User: The target is an HTH arsR-type domain-containing protein from the Parcubacteria group.

Target sequence: MRFDSPEADLIFTALGNKTRRRILQRLSQKPARSISELARAFGISNTAASNQIKILEQAELVIRSQRGKYNHVILAPERTLEILLAIASQFS

Starting antibody: VH: QVQLRESGPGLVKPSQTLSLTCTVSGDSVNSIMHLWNWIRQRPGRGLEWIGYIYHTGDFLYNPSLRSRIAISLETAKNQLSLRLSSVSAADTAIYYCARMRVLKIGSTFAKLFDFWGQGTLVTVSS VL: DIQMTQSPSSLSASVGDRVTITCRASHNIDSRLNWYQQKPGKAPKLLIYAASNLHSGVPSRFSGSGSRTDFTLTISSLQPEDFAAYYCQQYYSTPKTFGQGTRLEIK

Predicted complex (target, then binder):
Amino acid sequence: MRFDSPEADLIFTALGNKTRRRILQRLSQKPARSISELARAFGISNTAASNQIKILEQAELVIRSQRGKYNHVILAPERTLEILLAIASQFS
Amino acid sequence: QVQLRESGPGLVKPSQTLSLTCTVSGDSVNSIMHLWNWIRQRPGRGLEWIGYIYHTGDFLYNPSLRSRIAISLETAKNQLSLRLSSVSAADTAIYYCARMRVLKIGSTFAKLFDFWGQGTLVTVSS
Amino acid sequence: DIQMTQSPSSLSASVGDRVTITCRASHNIDSRLNWYQQKPGKAPKLLIYAASNLHSGVPSRFSGSGSRTDFTLTISSLQPEDFAAYYCQQYYSTPKTFGQGTRLEIK
Repeated sequence: MRFDSPEADLIFTALGNKTRRRILQRLSQKPARSISELARAFGISNTAASNQIKILEQAELVIRSQRGKYNHVILAPERTLEILLAIASQFS
Repeated sequence: QVQLRESGPGLVKPSQTLSLTCTVSGDSVNSIMHLWNWIRQRPGRGLEWIGYIYHTGDFLYNPSLRSRIAISLETAKNQLSLRLSSVSAADTAIYYCARMRVLKIGSTFAKLFDFWGQGTLVTVSS
Repeated sequence: DIQMTQSPSSLSASVGDRVTITCRASHNIDSRLNWYQQKPGKAPKLLIYAASNLHSGVPSRFSGSGSRTDFTLTISSLQPEDFAAYYCQQYYSTPKTFGQGTRLEIK
């Protein structure tokens, strides 16, 4: 991932908002069962939560993953590994 | 040396739940660097990816099967599991567990299945 | 879903021959394609990742090329142990998908 790429622009845009960073930190603990769960956790409307999740999805930081009756919101594992590897390469 | 080994019943009746376990040695299912997958090979149909799980419990399933799949980790036993509900003859296959590794190649990434279990045949029959 | 189509479906060749197997993706996958070898009764084994990178321990007679939608696996001088099925696999998008396979038989 190049820092001056369109892909990196989406990631930096997604990370540039305090609420979105807090959502990512919450998701690092466990999946959310729904967007509504996140809306309640952060004291925002369902519409506002949905808009934040769309921005995170565009950067591929978050994905939707169905299990049973719930369409979970989770950290994207493949993007997580890509970011870890990109960061590690800066220090080697 | 990383080794994966599938175990479970070889015969399952239609409409029941298929339940498999993959035991990992030489690596940890709690590794932050790997994703743990199930892949099956149906007679005459080649290989089909079922889904994966990450050490955090985060999962992703093939849309074609996702309503029937549950993948989970048992970190104390260094195992992952697959449950596939409401099986039919179409679910008869050799089931593999596999480790997925991510590699950085310049500015992009490769994602590959570098270690596979031996596979276990599951037959769905009355 | 991105469909992966291999050709030929089966192939007979002699020891020493140069063998070429092709894989076509239904969508542009850049170079996000792997090749696997599967011997009878065994699990698949990784040969090539990211279209052209040889996996550790794989003999140098194996090579991969291609990008976007058209990919090739080449065996430069066929050996008796190369009798197997070969599968391409894309990791561009979910779900990860495999080609239907190419069976290589020795004459």

Structures and changes in binding alike are computed here, not measured.

Numbering each chain sequentially, what happens with serine in place of heavy Leu35 and proline in place of heavy Val102?

Model: The calculation strongly disfavors this design and finds no reliable binding arrangement. In the starting antibody, both residues touch target Leu81, with heavy Leu35 also reaching target Pro77 and heavy Val102 target Leu85. Polar serine and rigid proline may suit this hydrophobic patch poorly.

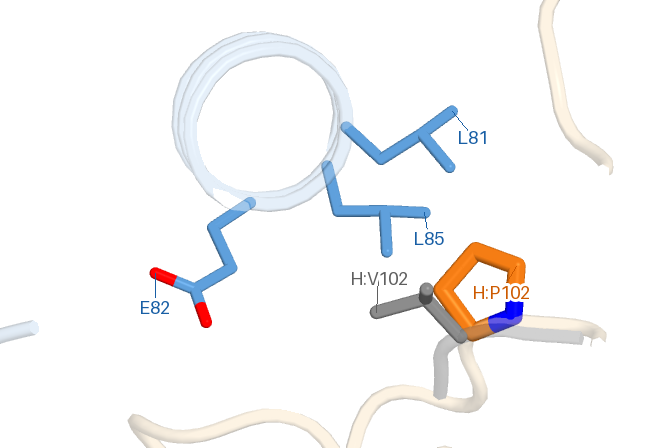
Proline in place of heavy Val102, overlaid on the earlier pose by target Leu81 and Leu85, with the old side chain gray, the new orange and the target blue. Each close-up shows one of several predicted models, with close polar atoms joined by dashes; the description keeps to bonds found in a majority of the models.

User: What about glutamate in place of heavy Asp58 and leucine in place of heavy Val102?

Model: The pair is predicted to be harmful. The glutamate leaves target Ile74 for Pro31 and a salt bridge with Arg67, while the leucine adds target Glu82. But heavy Leu35 loses its packing and heavy Phe59 its backbone hydrogen bond to target Ser65, so the longer side chains may displace their neighbors.

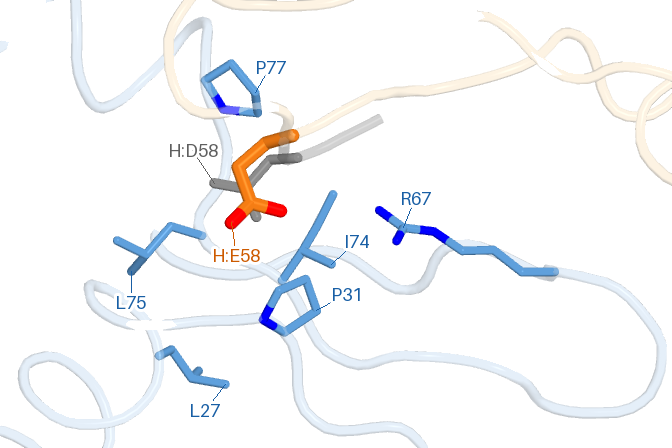
Glutamate in place of heavy Asp58, with target Pro31, Arg67 and Ile74.

User: Lysine in place of heavy Tyr52, with glutamine in place of heavy Lys111?

Model: These are strongly disfavored, and the complex becomes uncertain. The tyrosine lies against target Pro77 and hydrogen-bonds to Glu78, while heavy Lys111 forms salt bridges with target Glu78 and Glu82. Losing the ring, the bridges or both could be responsible.

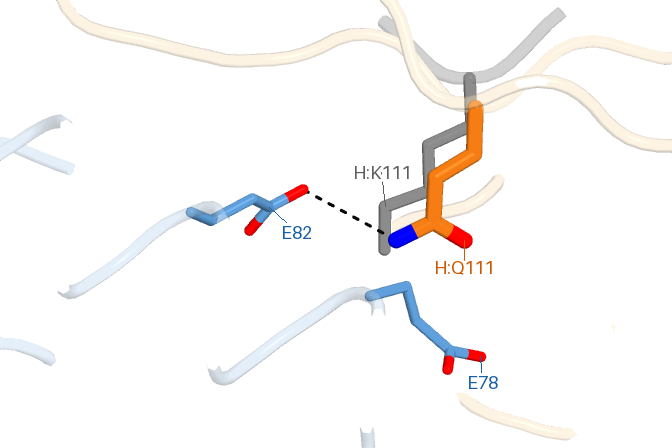
Glutamine in place of heavy Lys111, with target Glu78 and Glu82.

User: And serine in place of heavy Asp58, with leucine in place of heavy Lys111?

Model: Together they are predicted to be harmless but no help, so the starting antibody remains the incumbent. The serine keeps target Ile74, adds Pro77 and hydrogen-bonds to the Leu75 backbone. The leucine touches target Glu78 but cannot form salt bridges. Gains and losses may cancel.

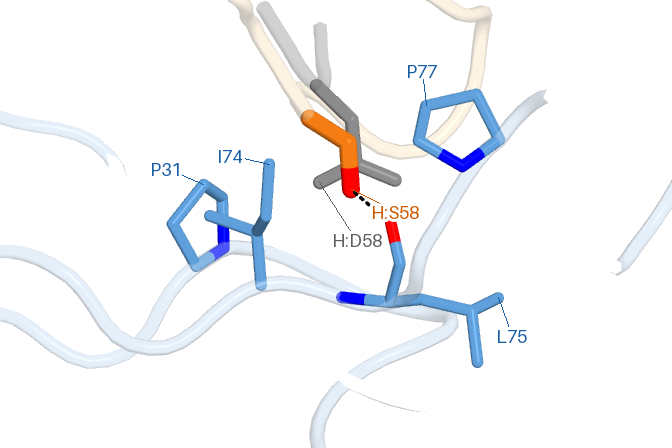
Serine in place of heavy Asp58, with target Ile74, Leu75 and Pro77.

User: How do phenylalanine in place of heavy Tyr52 and tryptophan in place of heavy Phe59 fare?

Model: The calculation disfavors them heavily. The new phenylalanine still covers target Pro77 and Glu78 but lacks the hydrogen-bonding hydroxyl. The tryptophan keeps target Ser65 and Arg67 yet loses His72 and the backbone bond to Ser65, perhaps because its larger ring pushes the chains apart.

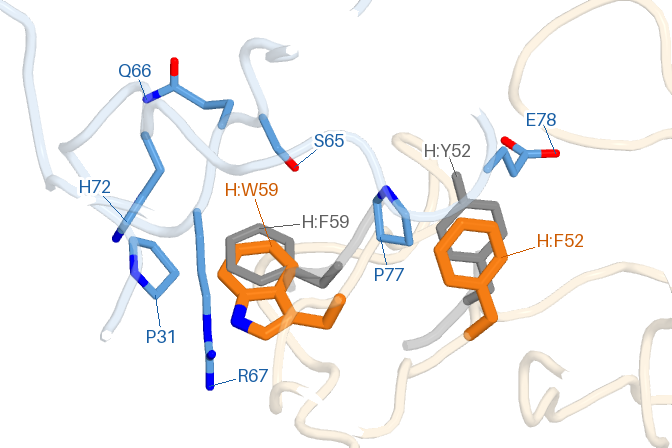
Phenylalanine in place of heavy Tyr52 and tryptophan in place of heavy Phe59, with target Ser65, Arg67, His72 and Glu78.

User: What about valine in place of heavy Leu35 and tryptophan in place of heavy Tyr54?

Model: This design is favored and becomes the incumbent. The tryptophan keeps the tyrosine's contacts with target Pro77 and Leu81 and adds Leu75 and Thr80. The valine retains only target Pro77, possibly making room for the broader ring. Heavy Tyr52 loses its hydrogen bond to target Glu78, so that bond appears dispensable.

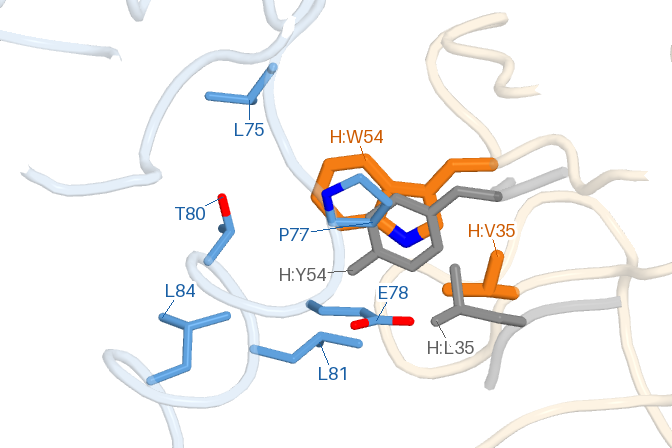
Valine in place of heavy Leu35 and tryptophan in place of heavy Tyr54, with target Leu75, Pro77, Thr80 and Leu81.

User: Leucine in place of both heavy Phe59 and heavy Phe109?

Model: That is predicted to be very harmful, with no dependable complex. In the incumbent, heavy Phe59 sits among target Pro31, Ser65, Arg67 and His72, and heavy Phe109 against target Met1, Glu82 and Leu85. Leucine is hydrophobic too, but may not replace a flat ring at one or both sites.

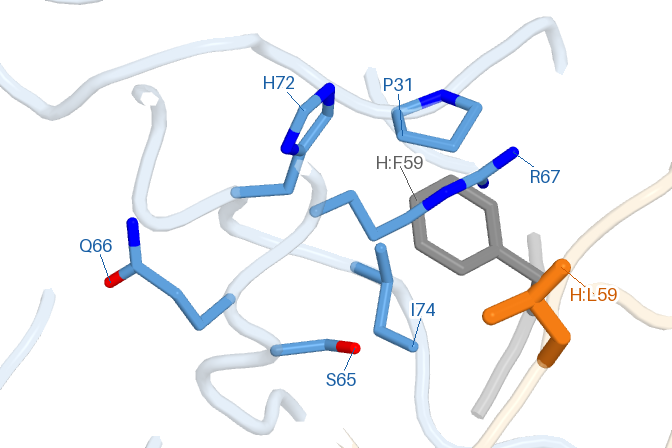
Leucine in place of heavy Phe59, with target Pro31, Ser65, Arg67 and His72.

User: Leucine in place of heavy Asp58, and lysine in place of heavy Phe109?

Model: The design is strongly disfavored, and its placement is unresolved. In the incumbent, the aspartate hydrogen-bonds to the backbone of target Leu75, which a leucine side chain cannot do. Lysine could in principle pair with target Glu82, but brings charge beside hydrophobic Met1 and Leu85.

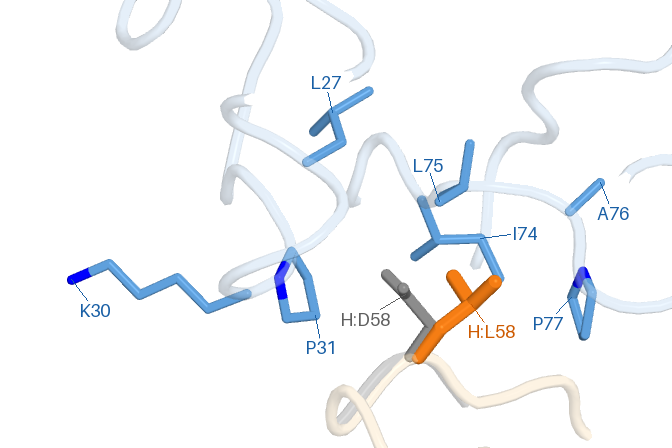
Leucine in place of heavy Asp58, overlaid on the earlier pose by target Ile74 and Leu75.

User: What of valine in place of heavy Trp54 and arginine in place of heavy Phe109?

Model: A large penalty is predicted, without a trustworthy structure. Valine is probably too small to span target Leu75, Pro77, Thr80 and Leu81 as the tryptophan does, and arginine removes a second aromatic ring at the same time.

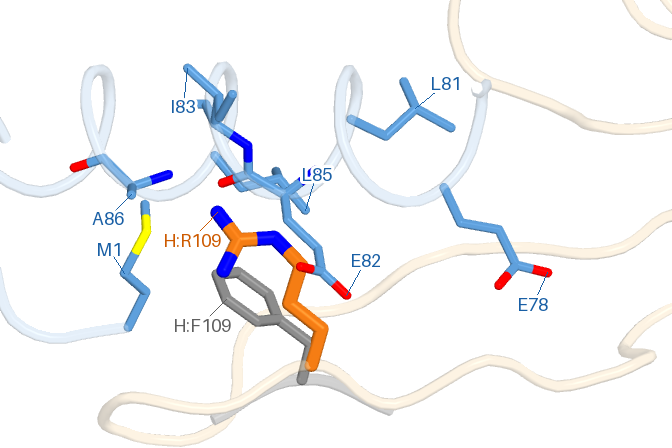
Arginine in place of heavy Phe109, overlaid on the earlier pose by target Met1, Glu82 and Leu85.

User: Phenylalanine in place of heavy Val35, with glutamine in place of heavy Phe109?

Model: The calculation strongly disfavors these and cannot place the antibody with confidence. A ring may crowd the valine's spot against target Pro77, and polar glutamine may cover target Met1 and Leu85 poorly. The replacements of heavy Phe109 all come with another change, so its importance is an inference.

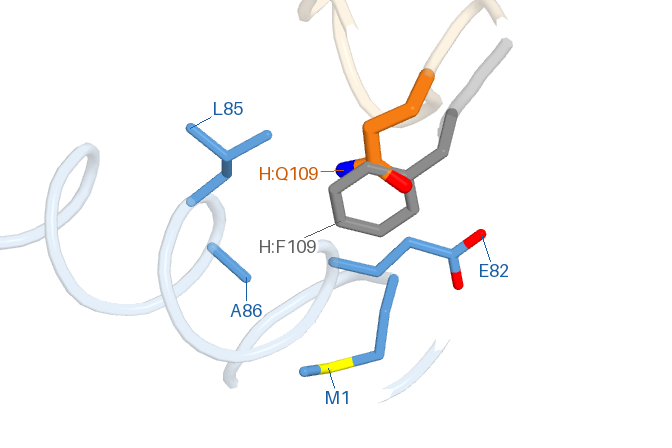
Glutamine in place of heavy Phe109, with target Met1, Glu82 and Leu85.

User: How about proline in place of heavy Gly57 and leucine in place of heavy Asp58?

Model: They are predicted to be very harmful. The glycine only grazes target Pro31, whereas the proline meets Lys30. The leucine touches target Leu75 but loses Ile74 and the hydrogen bond. Heavy Trp54 also lets go of target Leu75, and heavy Thr56 of target Ser28, suggesting a distorted CDR-H2 loop.

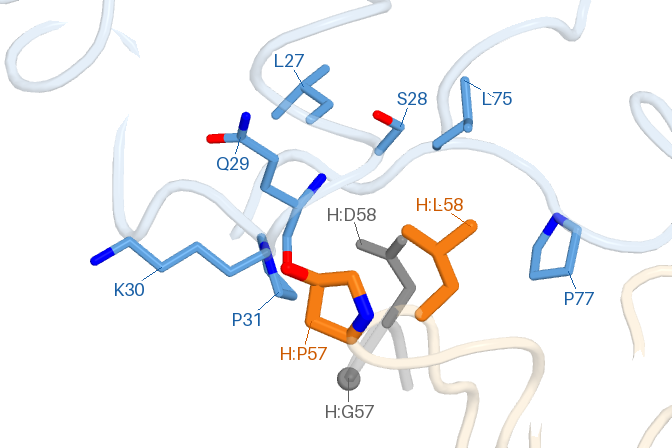
Proline in place of heavy Gly57 and leucine in place of heavy Asp58, with target Lys30, Pro31 and Leu75.

User: Tyrosine in place of heavy Met33, and glutamate in place of light Lys96?

Model: This pair is heavily disfavored, and no convincing complex emerges. The methionine rests on target Leu81, where tyrosine may be too bulky. The lysine forms a salt bridge with target Glu78, so reversing its charge probably turns attraction into repulsion.

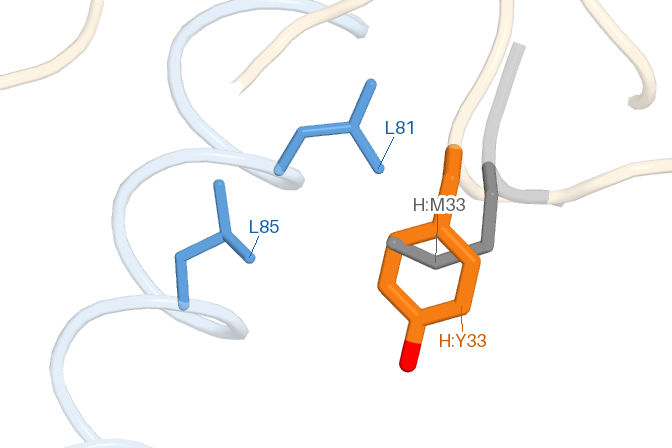
Tyrosine in place of heavy Met33, overlaid on the earlier pose by target Leu81 and Leu85.

User: Histidine in place of heavy Tyr52, with threonine in place of heavy Phe59?

Model: The predicted harm is large, and the binding geometry is uncertain. Histidine offers target Pro77 a smaller, more polar ring, and threonine probably cannot fill the space between target Pro31 and His72.

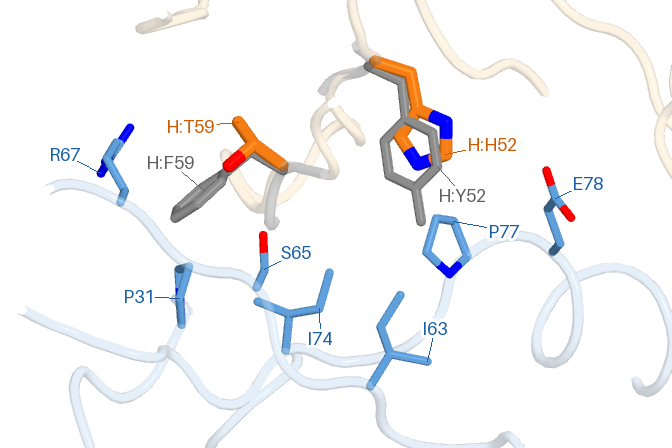
Histidine in place of heavy Tyr52 and threonine in place of heavy Phe59, overlaid on the earlier pose by target Pro31, Arg67 and Pro77.

User: And leucine in place of heavy Tyr52, with tyrosine in place of heavy Phe59?

Model: These too are strongly disfavored, with no reliable arrangement. Leucine removes the ring against target Pro77, while tyrosine adds a hydroxyl that may not fit near target Pro31 and His72. The two effects cannot be separated.

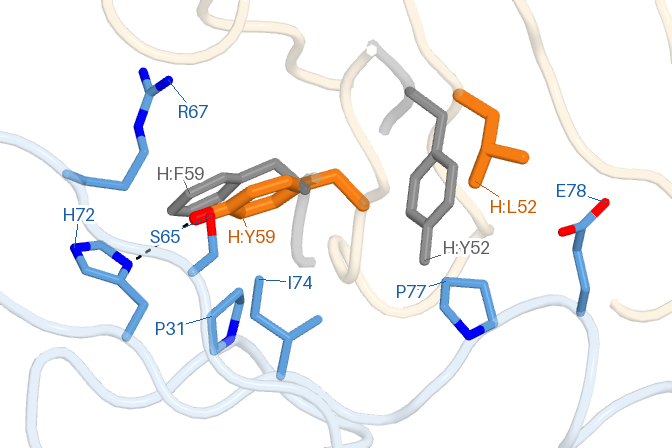
Leucine in place of heavy Tyr52 and tyrosine in place of heavy Phe59, with target Pro31, His72 and Pro77.

User: What about methionine in place of heavy Ile32 and valine in place of heavy Leu60?

Model: The calculation disfavors the design. Methionine settles onto target Leu84, which the isoleucine only brushes, but valine nearly loses the leucine's contacts with target Ile63 and Ser65. Heavy Tyr61 also loses its hydrogen bond to target Arg67. Valine may be too short to hold this strand.

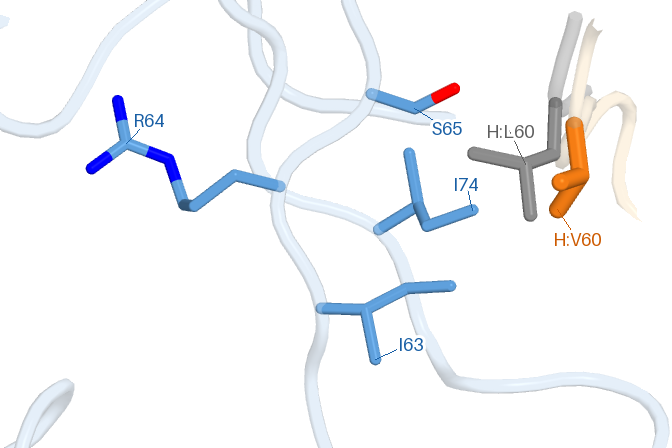
Valine in place of heavy Leu60, with target Ile63 and Ser65.

User: Isoleucine in place of heavy Val35, and leucine in place of heavy Lys111?

Model: They are predicted to be harmful. Isoleucine extends the valine's contact from target Pro77 to Glu78 and Leu81, but leucine gives up the salt bridges to target Glu78 and Glu82. The same leucine appears in the earlier neutral design, so any cost may be modest enough for a partner change to offset.

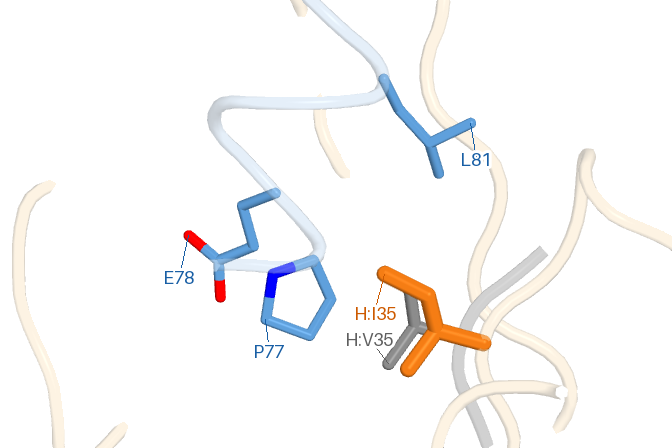
Isoleucine in place of heavy Val35, with target Pro77, Glu78 and Leu81.

User: Asparagine in place of heavy Thr56, with glutamate in place of heavy Ser107?

Model: Predicted to be helpful, both join the incumbent. Asparagine keeps the threonine's contact with target Ser28 and adds hydrogen bonds to the backbone of Leu27 and Ser28, a plausible source of the gain. Glutamate, like the serine, touches target Arg2 and bonds backbone to backbone with Met1, so its contacts reveal no advantage.

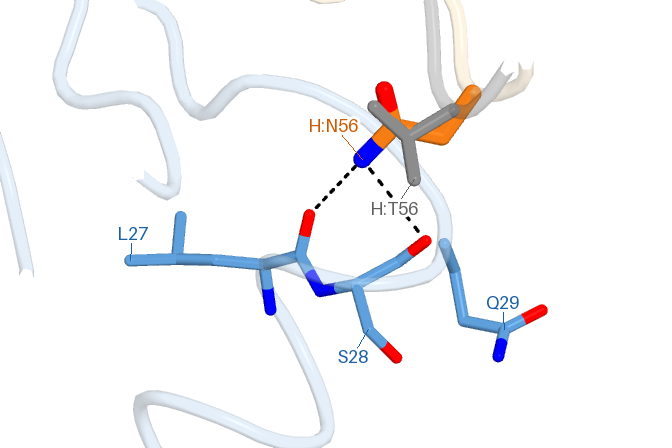
Asparagine in place of heavy Thr56, with target Leu27 and Ser28.

User: Alanine in place of heavy Met33, and serine in place of heavy Asp58?

Model: The calculation favors this design, making it the incumbent. Alanine almost abandons target Leu81, while serine preserves the aspartate's contact with target Ile74 and its hydrogen bond to the Leu75 backbone. The contacts do not explain the gain, though shedding a charge beside hydrophobic residues might help.

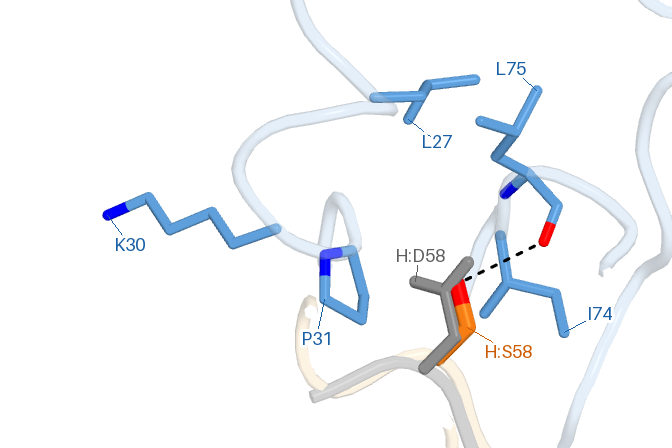
Serine in place of heavy Asp58, with target Ile74 and Leu75.

User: Which design is best overall, and what does this target want?

Model: The incumbent is best, and is strongly favored over the start. It carries heavy Ala33, Val35, Trp54, Asn56, Ser58 and Glu107.

Its sequence is: VH: QVQLRESGPGLVKPSQTLSLTCTVSGDSVNSIAHVWNWIRQRPGRGLEWIGYIWHNGSFLYNPSLRSRIAISLETAKNQLSLRLSSVSAADTAIYYCARMRVLKIGETFAKLFDFWGQGTLVTVSS VL: DIQMTQSPSSLSASVGDRVTITCRASHNIDSRLNWYQQKPGKAPKLLIYAASNLHSGVPSRFSGSGSRTDFTLTISSLQPEDFAAYYCQQYYSTPKTFGQGTRLEIK

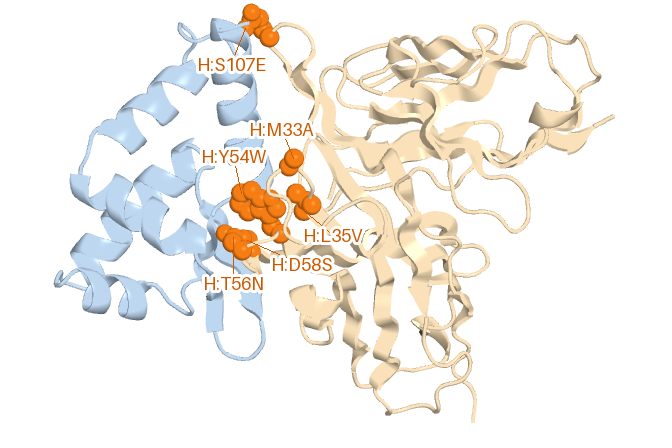
The final complex, with the target pale blue, the antibody pale orange and changed side chains as orange spheres.

Changes come in pairs, so individual preferences are inferred. The predictions favor aromatic rings: heavy Tyr52 and Trp54 around target Pro77, heavy Phe59 between target Pro31 and His72, and heavy Phe109 against target Met1 and Leu85. Heavy Leu60 and Val102 add hydrophobic packing on target Ile63 and Leu81, respectively.

They also favor short polar side chains at heavy 56 and 58 to bond with the target backbone, small ones at heavy 33 and 35, and lysines at heavy 111 and light 96 facing the acidic patch around target Glu78.

They weigh against replacing those rings, putting proline at heavy 57 or 102, lengthening heavy 58, or facing target Glu78 with a negative charge.